The target is a DUF309 domain-containing protein from Planococcaceae.

Target sequence: MHLANHEAFQAYFYHYLVTEDYFECHEVLEELWKEVAPRDKSHLLVAFILVATSMYHWRRGNTKGATKSLTKALVLLEINASEVDSYVDSKKLEQQIQSKLIDISNEEAFSPVVFIVTSGTLAAAIEQFPEKQQVTDALIHRHTLRDRTEVIEARKQALHKRQR

Starting nanobody, numbered sequentially along its chain: EVQLVESGGGLVQPGGSLRLSCTASGMIFSINLMGWYRQAPGNQRELAATIFDDDEPFYADSVKGRFTISRDKNTVYLQMNSLKPEDTAVYYCHLLNIPRRGSLTEYWGQGTQVTVSS

In silico complex, binder last:
Amino acid sequence: MHLANHEAFQAYFYHYLVTEDYFECHEVLEELWKEVAPRDKSHLLVAFILVATSMYHWRRGNTKGATKSLTKALVLLEINASEVDSYVDSKKLEQQIQSKLIDISNEEAFSPVVFIVTSGTLAAAIEQFPEKQQVTDALIHRHTLRDRTEVIEARKQALHKRQR
Amino acid sequence: EVQLVESGGGLVQPGGSLRLSCTASGMIFSINLMGWYRQAPGNQRELAATIFDDDEPFYADSVKGRFTISRDKNTVYLQMNSLKPEDTAVYYCHLLNIPRRGSLTEYWGQGTQVTVSS
């Protein structure tokens, strides 16, 4: 199955690029991963999950978690580079990740990794995605219920960072 | 300065096994990964296996199920089983060191030849 046609893959890029909801990015793509490649921790989907996980941690001040996740993503992007090139510019993505790892280590302000979407199918689906999602309360409720634990943990980490 | 000391290469028949080891000396920061890249004649150097400081391993598809990477602090081991002629390459120990502050640093060993031939 070509991932550009899968709704969860489209949702990942919409939330990553448009809403900047990295928690939702993780959730939708983890569900896809379990469906199409269960237990394959080297799959390209895990690379995208780890990018979102890193941005989630970095924005909340967890630089250790952000660095670990993004480094794992870099390794997985290298392993899967030819398939990743079907959807985004993999060379530019790797270059950005290396630059962001330096930024994180130097405690720079949050600035997310940017995907350059190269699949026309995926780009078109992302642009059409908001009309499909805005009409369903079920997605809103699912997002709210999933977000509680990470909100509590992010608040704890932000408090510790400010007290330093 | 980090130095990488490799051992364990050699000549083996198809189906055989070899074990590589690599020890890093010098300052290594908290987040790092160690492993092996390999390069066959006429090919680009490619990742074979790598392992993080928290013992999480990653494998190229071409070696999954046959190679096992493991780590004890600054020493990494690659157990290579069911070797195929396609595994013939120079294997380079690799360390990527990710400090809390500063630049990413990369270190490479001198390489060790693995030859799988009948």

All structures and effects on binding here are computed rather than measured, and the predictions may be mistaken.

Q: The binder's Glu56, in CDR2, lies against the target's Lys72 in a salt bridge, while Arg100, in CDR3, grazes the target's Ser105 and Asn106. What do E56D and R100G do together?

A: The candidate scores level with the starting design, which remains the parent. Asp56 keeps the salt bridge, Gly100 still brushes Ser105, and the binder's Asp54 pairs with the target's Lys68. A shorter acid appears to serve here.

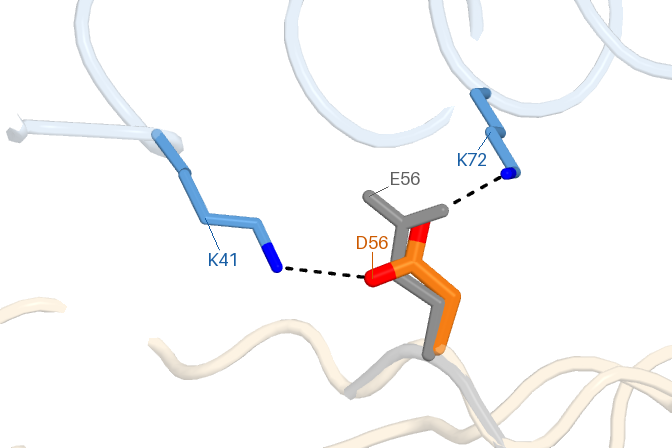
E56D is shown near the target's Lys41 and Lys72, with the old side chain gray, the new one orange and target residues blue. These views use one predicted model apiece and draw its polar contacts as dashes; the text follows the consensus of the predictions, so the two can differ.

Q: Phe52, in the binder's CDR2, rests on the target's Thr71, Lys72 and Val75. How does F52L fare?

A: It scores above the parent and takes its place. Leu52 rests only on Lys72, but the binder's Leu33 now meets Thr71 and its Asp54 pairs with Lys68. The smaller side chain may let its neighbors settle against the target helix.

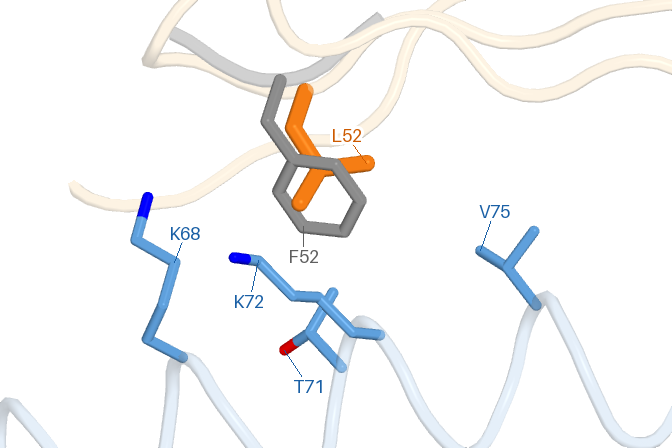
F52L is shown with the target's Lys68, Thr71, Lys72 and Val75.

Q: The binder's Phe58, also in CDR2, covers the target's Lys72, Val75 and Leu76. What comes of F58W?

A: By the model, this candidate is far less likely to bind, so the parent stays. No reliable bound arrangement emerges. The larger ring may not fit the space that phenylalanine fills.

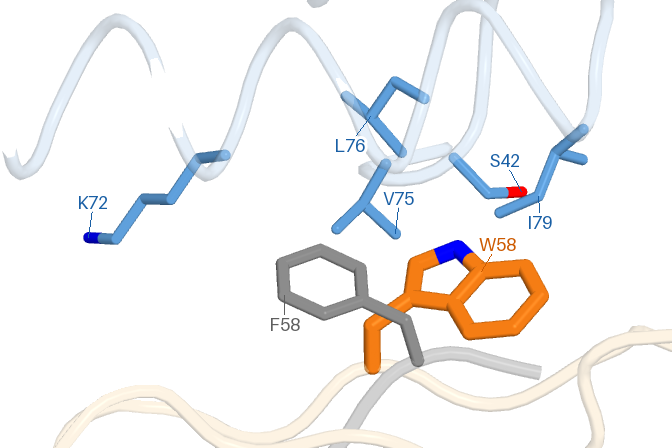
F58W is shown with the target's Lys72, Val75, Leu76 and Ile79.

Q: Leu33, in the binder's CDR1, sits against the target's Thr71 and Val75. What happens with L33Q?

A: The score falls far below the parent's, and Leu33 stays. Glutamine only skims those residues, and the binder's Asp54 loses its salt bridge to Lys68. A polar amide is probably a poor partner for the methyl groups of threonine and valine.

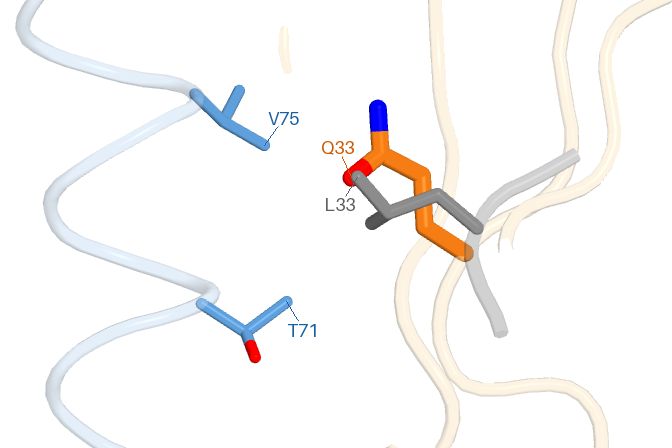
L33Q is shown with the target's Thr71 and Val75.

Q: In CDR3, the binder's Leu104 leans on the target's Leu101 and Ile102. What about L104Q?

A: The model sees little difference, and the parent is kept. Gln104 makes no lasting contact, but the binder's Thr105 comes to rest on Ile102, which may make up for the loss.

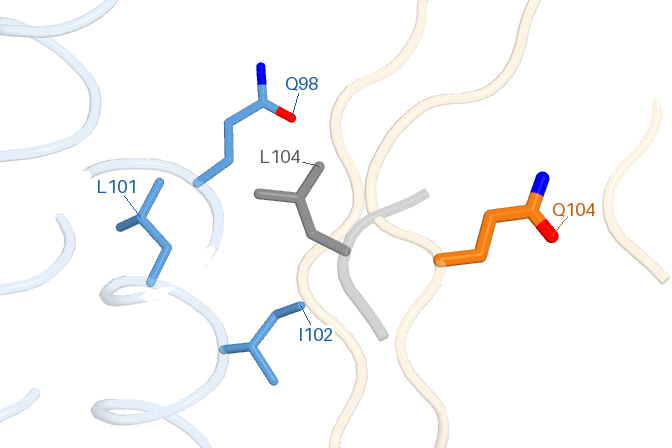
L104Q is shown with the target's Gln98, Leu101 and Ile102.

Q: The binder's Pro99 grazes the target's Ser105, and in this parent Arg100 forms a salt bridge with the target's Glu107. What follows from P99R with R100G?

A: This candidate is more likely to bind, by the model, and becomes the parent. Arg99 hydrogen-bonds through its backbone to Ser105, while Gly100 gives up the salt bridge. The binder's Leu52 also reaches Lys68. Removing proline frees a backbone NH and glycine adds flexibility, so the loop may seat better, though neither replacement can be credited alone.

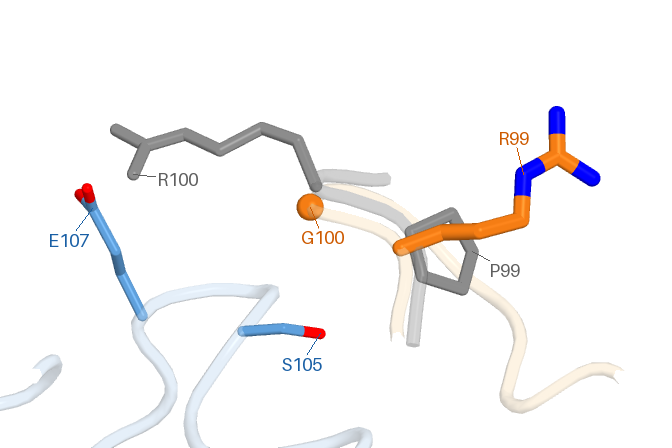
P99R and R100G are shown with the target's Ser105 and Glu107.

Q: Phe29, in the binder's CDR1, has no consistent contact with the target. Does F29S matter?

A: The candidate scores above the parent, and Ser29 is carried forward. Serine makes no regular contact either, and the binder's Gly102 loses a backbone hydrogen bond to the target's Asn106. The contacts do not explain the gain.

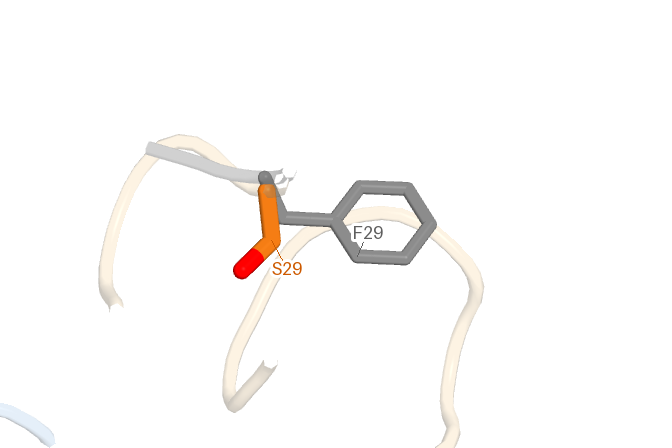
F29S is shown with no target residue close enough to draw.

Q: The binder's Asp53, in CDR2, forms a salt bridge with the target's Lys68. What is the effect of D53N?

A: Binding becomes less likely, by the model, and the replacement is dropped. Asn53 hardly reaches Lys68, and the binder's Asp54 and Glu56 lose their salt bridges to Lys68 and Lys72. Asparagine has nearly the shape of aspartate, so the missing charge is the likely cause.

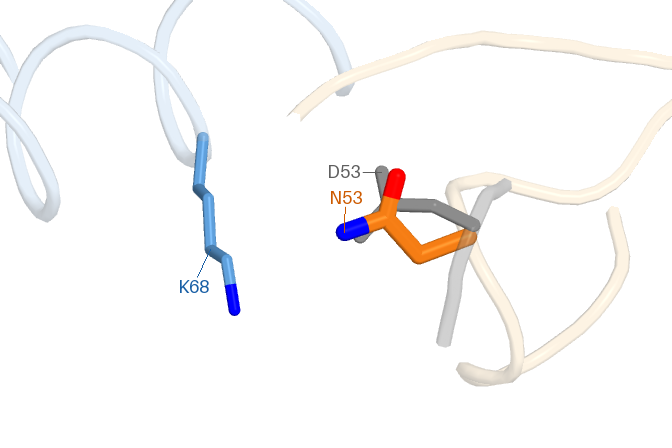
D53N is shown with the target's Lys68.

Q: Ile98, in the binder's CDR3, nestles against the target's Thr71 and Leu101. Where does I98F land?

A: It lands far below the parent, which stays. Phe98 keeps those contacts and adds Thr67, but the binder's Arg99, which in this parent hydrogen-bonds to the target's Thr63, loses that hold. The bulky ring may push the loop out of position.

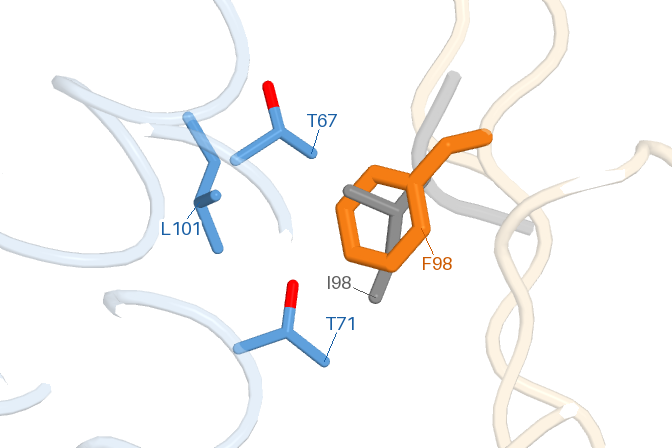
I98F is shown with the target's Thr67, Thr71 and Leu101.

Q: The binder's Asp54 pairs with the target's Lys68. Its Arg99 lies along the target's Thr63 and Lys64, hydrogen-bonding to the side chain and backbone of Thr63. How do D54Y and R99P fare together?

A: The pair scores below the parent, and neither is kept. Tyr54 finds no stable partner, and Pro99 only brushes the target's Leu101, Ile102 and Ser105. Losing the salt bridge, the hydrogen bonds or both could account for the drop.

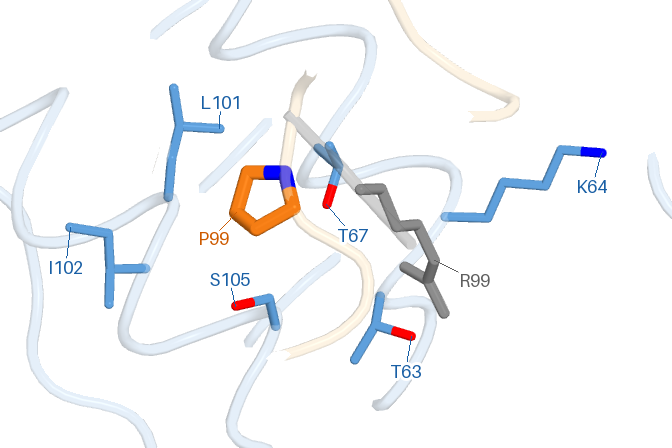
R99P is shown with the target's Thr63, Lys64, Leu101, Ile102 and Ser105.

Q: The binder's Leu96, in CDR3, makes only glancing contact with the target's Leu74. What does L96I do?

A: The model finds this candidate far less likely to bind, and Leu96 remains. Ile96 loses that light touch, which hardly explains so large a fall. Branching closer to the backbone might disturb the base of the loop.

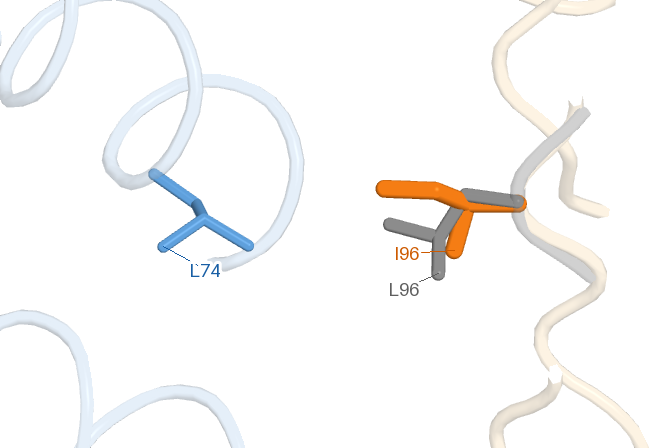
L96I is shown with the target's Leu74.

Q: Back at the binder's Asp53 and its salt bridge to the target's Lys68, what comes of D53S?

A: Its score is far below that of the parent, which is retained. Ser53 has no lasting contact, and the binder's Ile31, Leu52 and Glu56 slip from their close fit with Thr67, Lys68 and Lys72, respectively. Both neutral replacements fare worse, suggesting that this charge helps anchor the surrounding loops.

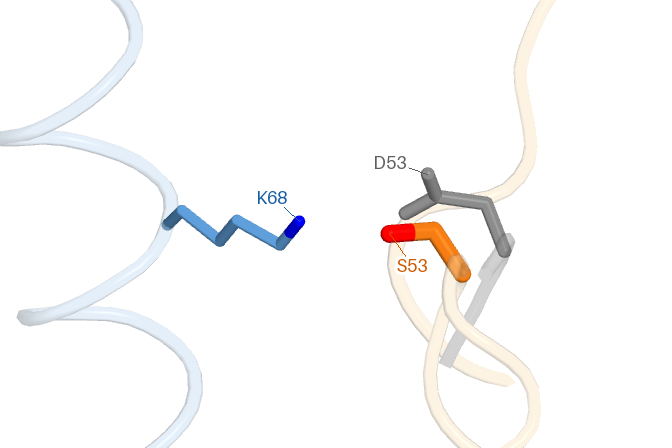
D53S is shown with the target's Lys68.

Q: The binder's Phe58 still covers the target's Lys72, Val75 and Leu76. What does F58W do in the present parent?

A: It again scores far below, and Phe58 stays. This time Trp58 is placed against the target's Ile79 and hydrogen-bonds to its Ser42, leaving the original patch. Lys72 trades the binder's Glu56 for Asp55, and the binder's Lys64 loses its own bond to Ser42. The larger ring seems to need a different site.

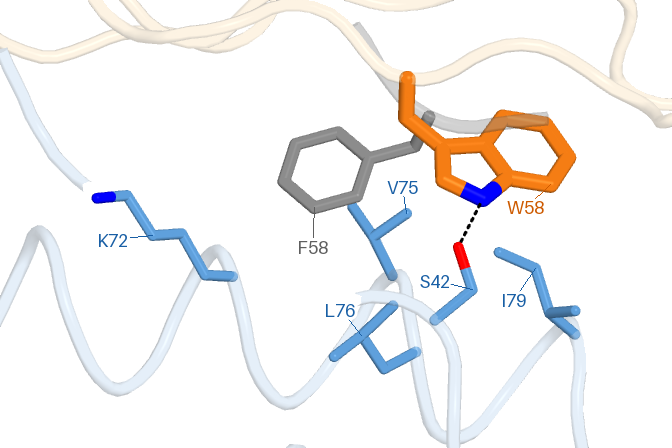
F58W is shown with the target's Ser42, Lys72, Val75, Leu76 and Ile79.

Q: And what if the binder's Phe58, on that same patch, undergoes F58L?

A: This candidate is far less likely to bind, by the model, so the parent stands. Leu58 touches the same target residues, yet Lys72 again switches from Glu56 to Asp55, and the binder's Arg99 loses its bond to the backbone of Thr63. With larger and smaller side chains both scoring lower, the size and flat shape of phenylalanine probably matter.

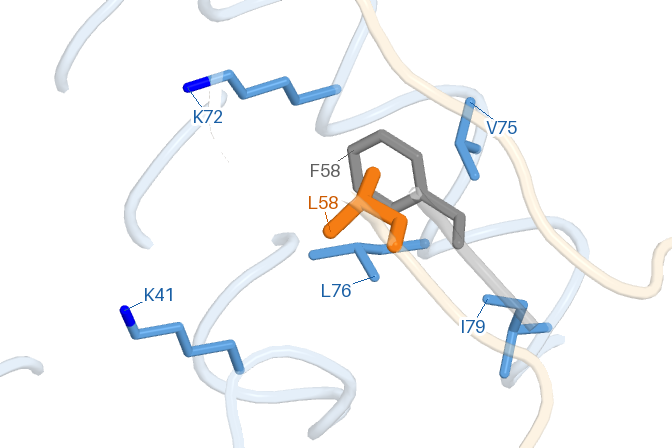
F58L is shown with the target's Lys72, Val75 and Leu76.

Q: In the binder's CDR1, Ile31 rests on the target's Thr67, and Leu33 on its Thr71 and Val75. What happens with I31T and L33Y?

A: Together they score far below the parent and are discarded. The model cannot place this candidate with confidence. Threonine offers less nonpolar surface and tyrosine may crowd the helix, but their effects cannot be separated.

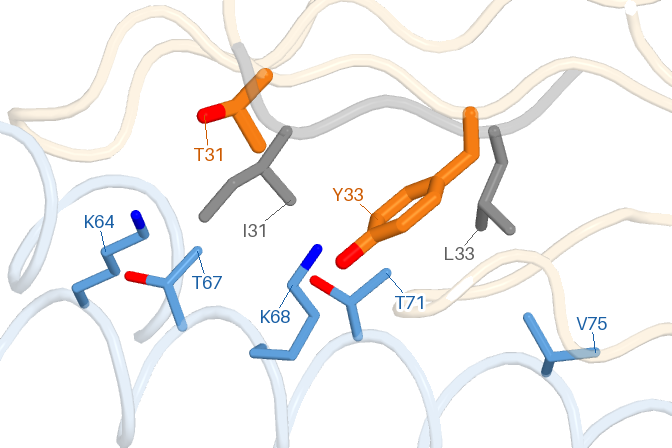
I31T and L33Y are laid onto the parent's pose, with the target's Thr67, Thr71 and Val75.

The best design overall carries F29S, F52L, P99R and R100G. It scores far above the start, and its interface is predicted with confidence.

Final sequence: EVQLVESGGGLVQPGGSLRLSCTASGMISSINLMGWYRQAPGNQRELAATILDDDEPFYADSVKGRFTISRDKNTVYLQMNSLKPEDTAVYYCHLLNIRGRGSLTEYWGQGTQVTVSS

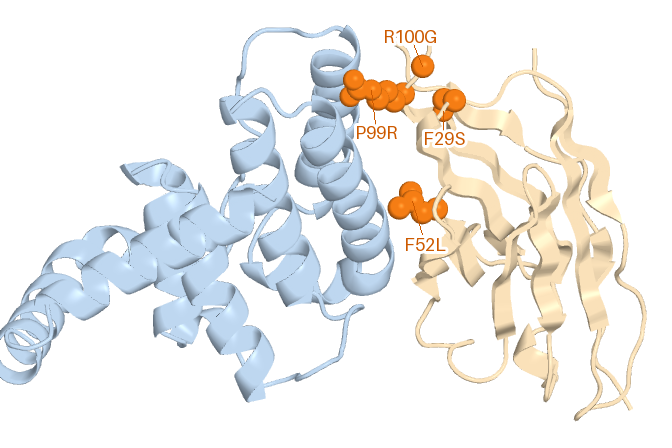
The whole final complex is shown with the target pale blue, the binder pale orange and the side chains that differ from the start as orange spheres.

For this target, the predictions favor closely fitted nonpolar side chains along the helix bearing Thr71, Val75 and Leu76: the binder's Leu33, Leu52, Phe58 and Ile98, with Leu96 kept nearby. They also favor acids facing the target's Lys68 and Lys72. The binder's Asp53 is the clearest case, supported by Asp54 and Glu56.

In CDR3, the favored pairing is Arg99 with Gly100, with the arginine reaching the target's Thr63. Binder position 104 tolerates glutamine, and position 29 does better with serine than phenylalanine. The binder's Tyr37, Leu47 and Thr50 meet the target's Glu78, Ile79 and Val75, respectively, but are untested.

The predictions argue against neutralizing binder position 53, putting glutamine at 33, enlarging 98 to phenylalanine, moving the branch at 96, or exchanging Phe58 for a larger or smaller side chain.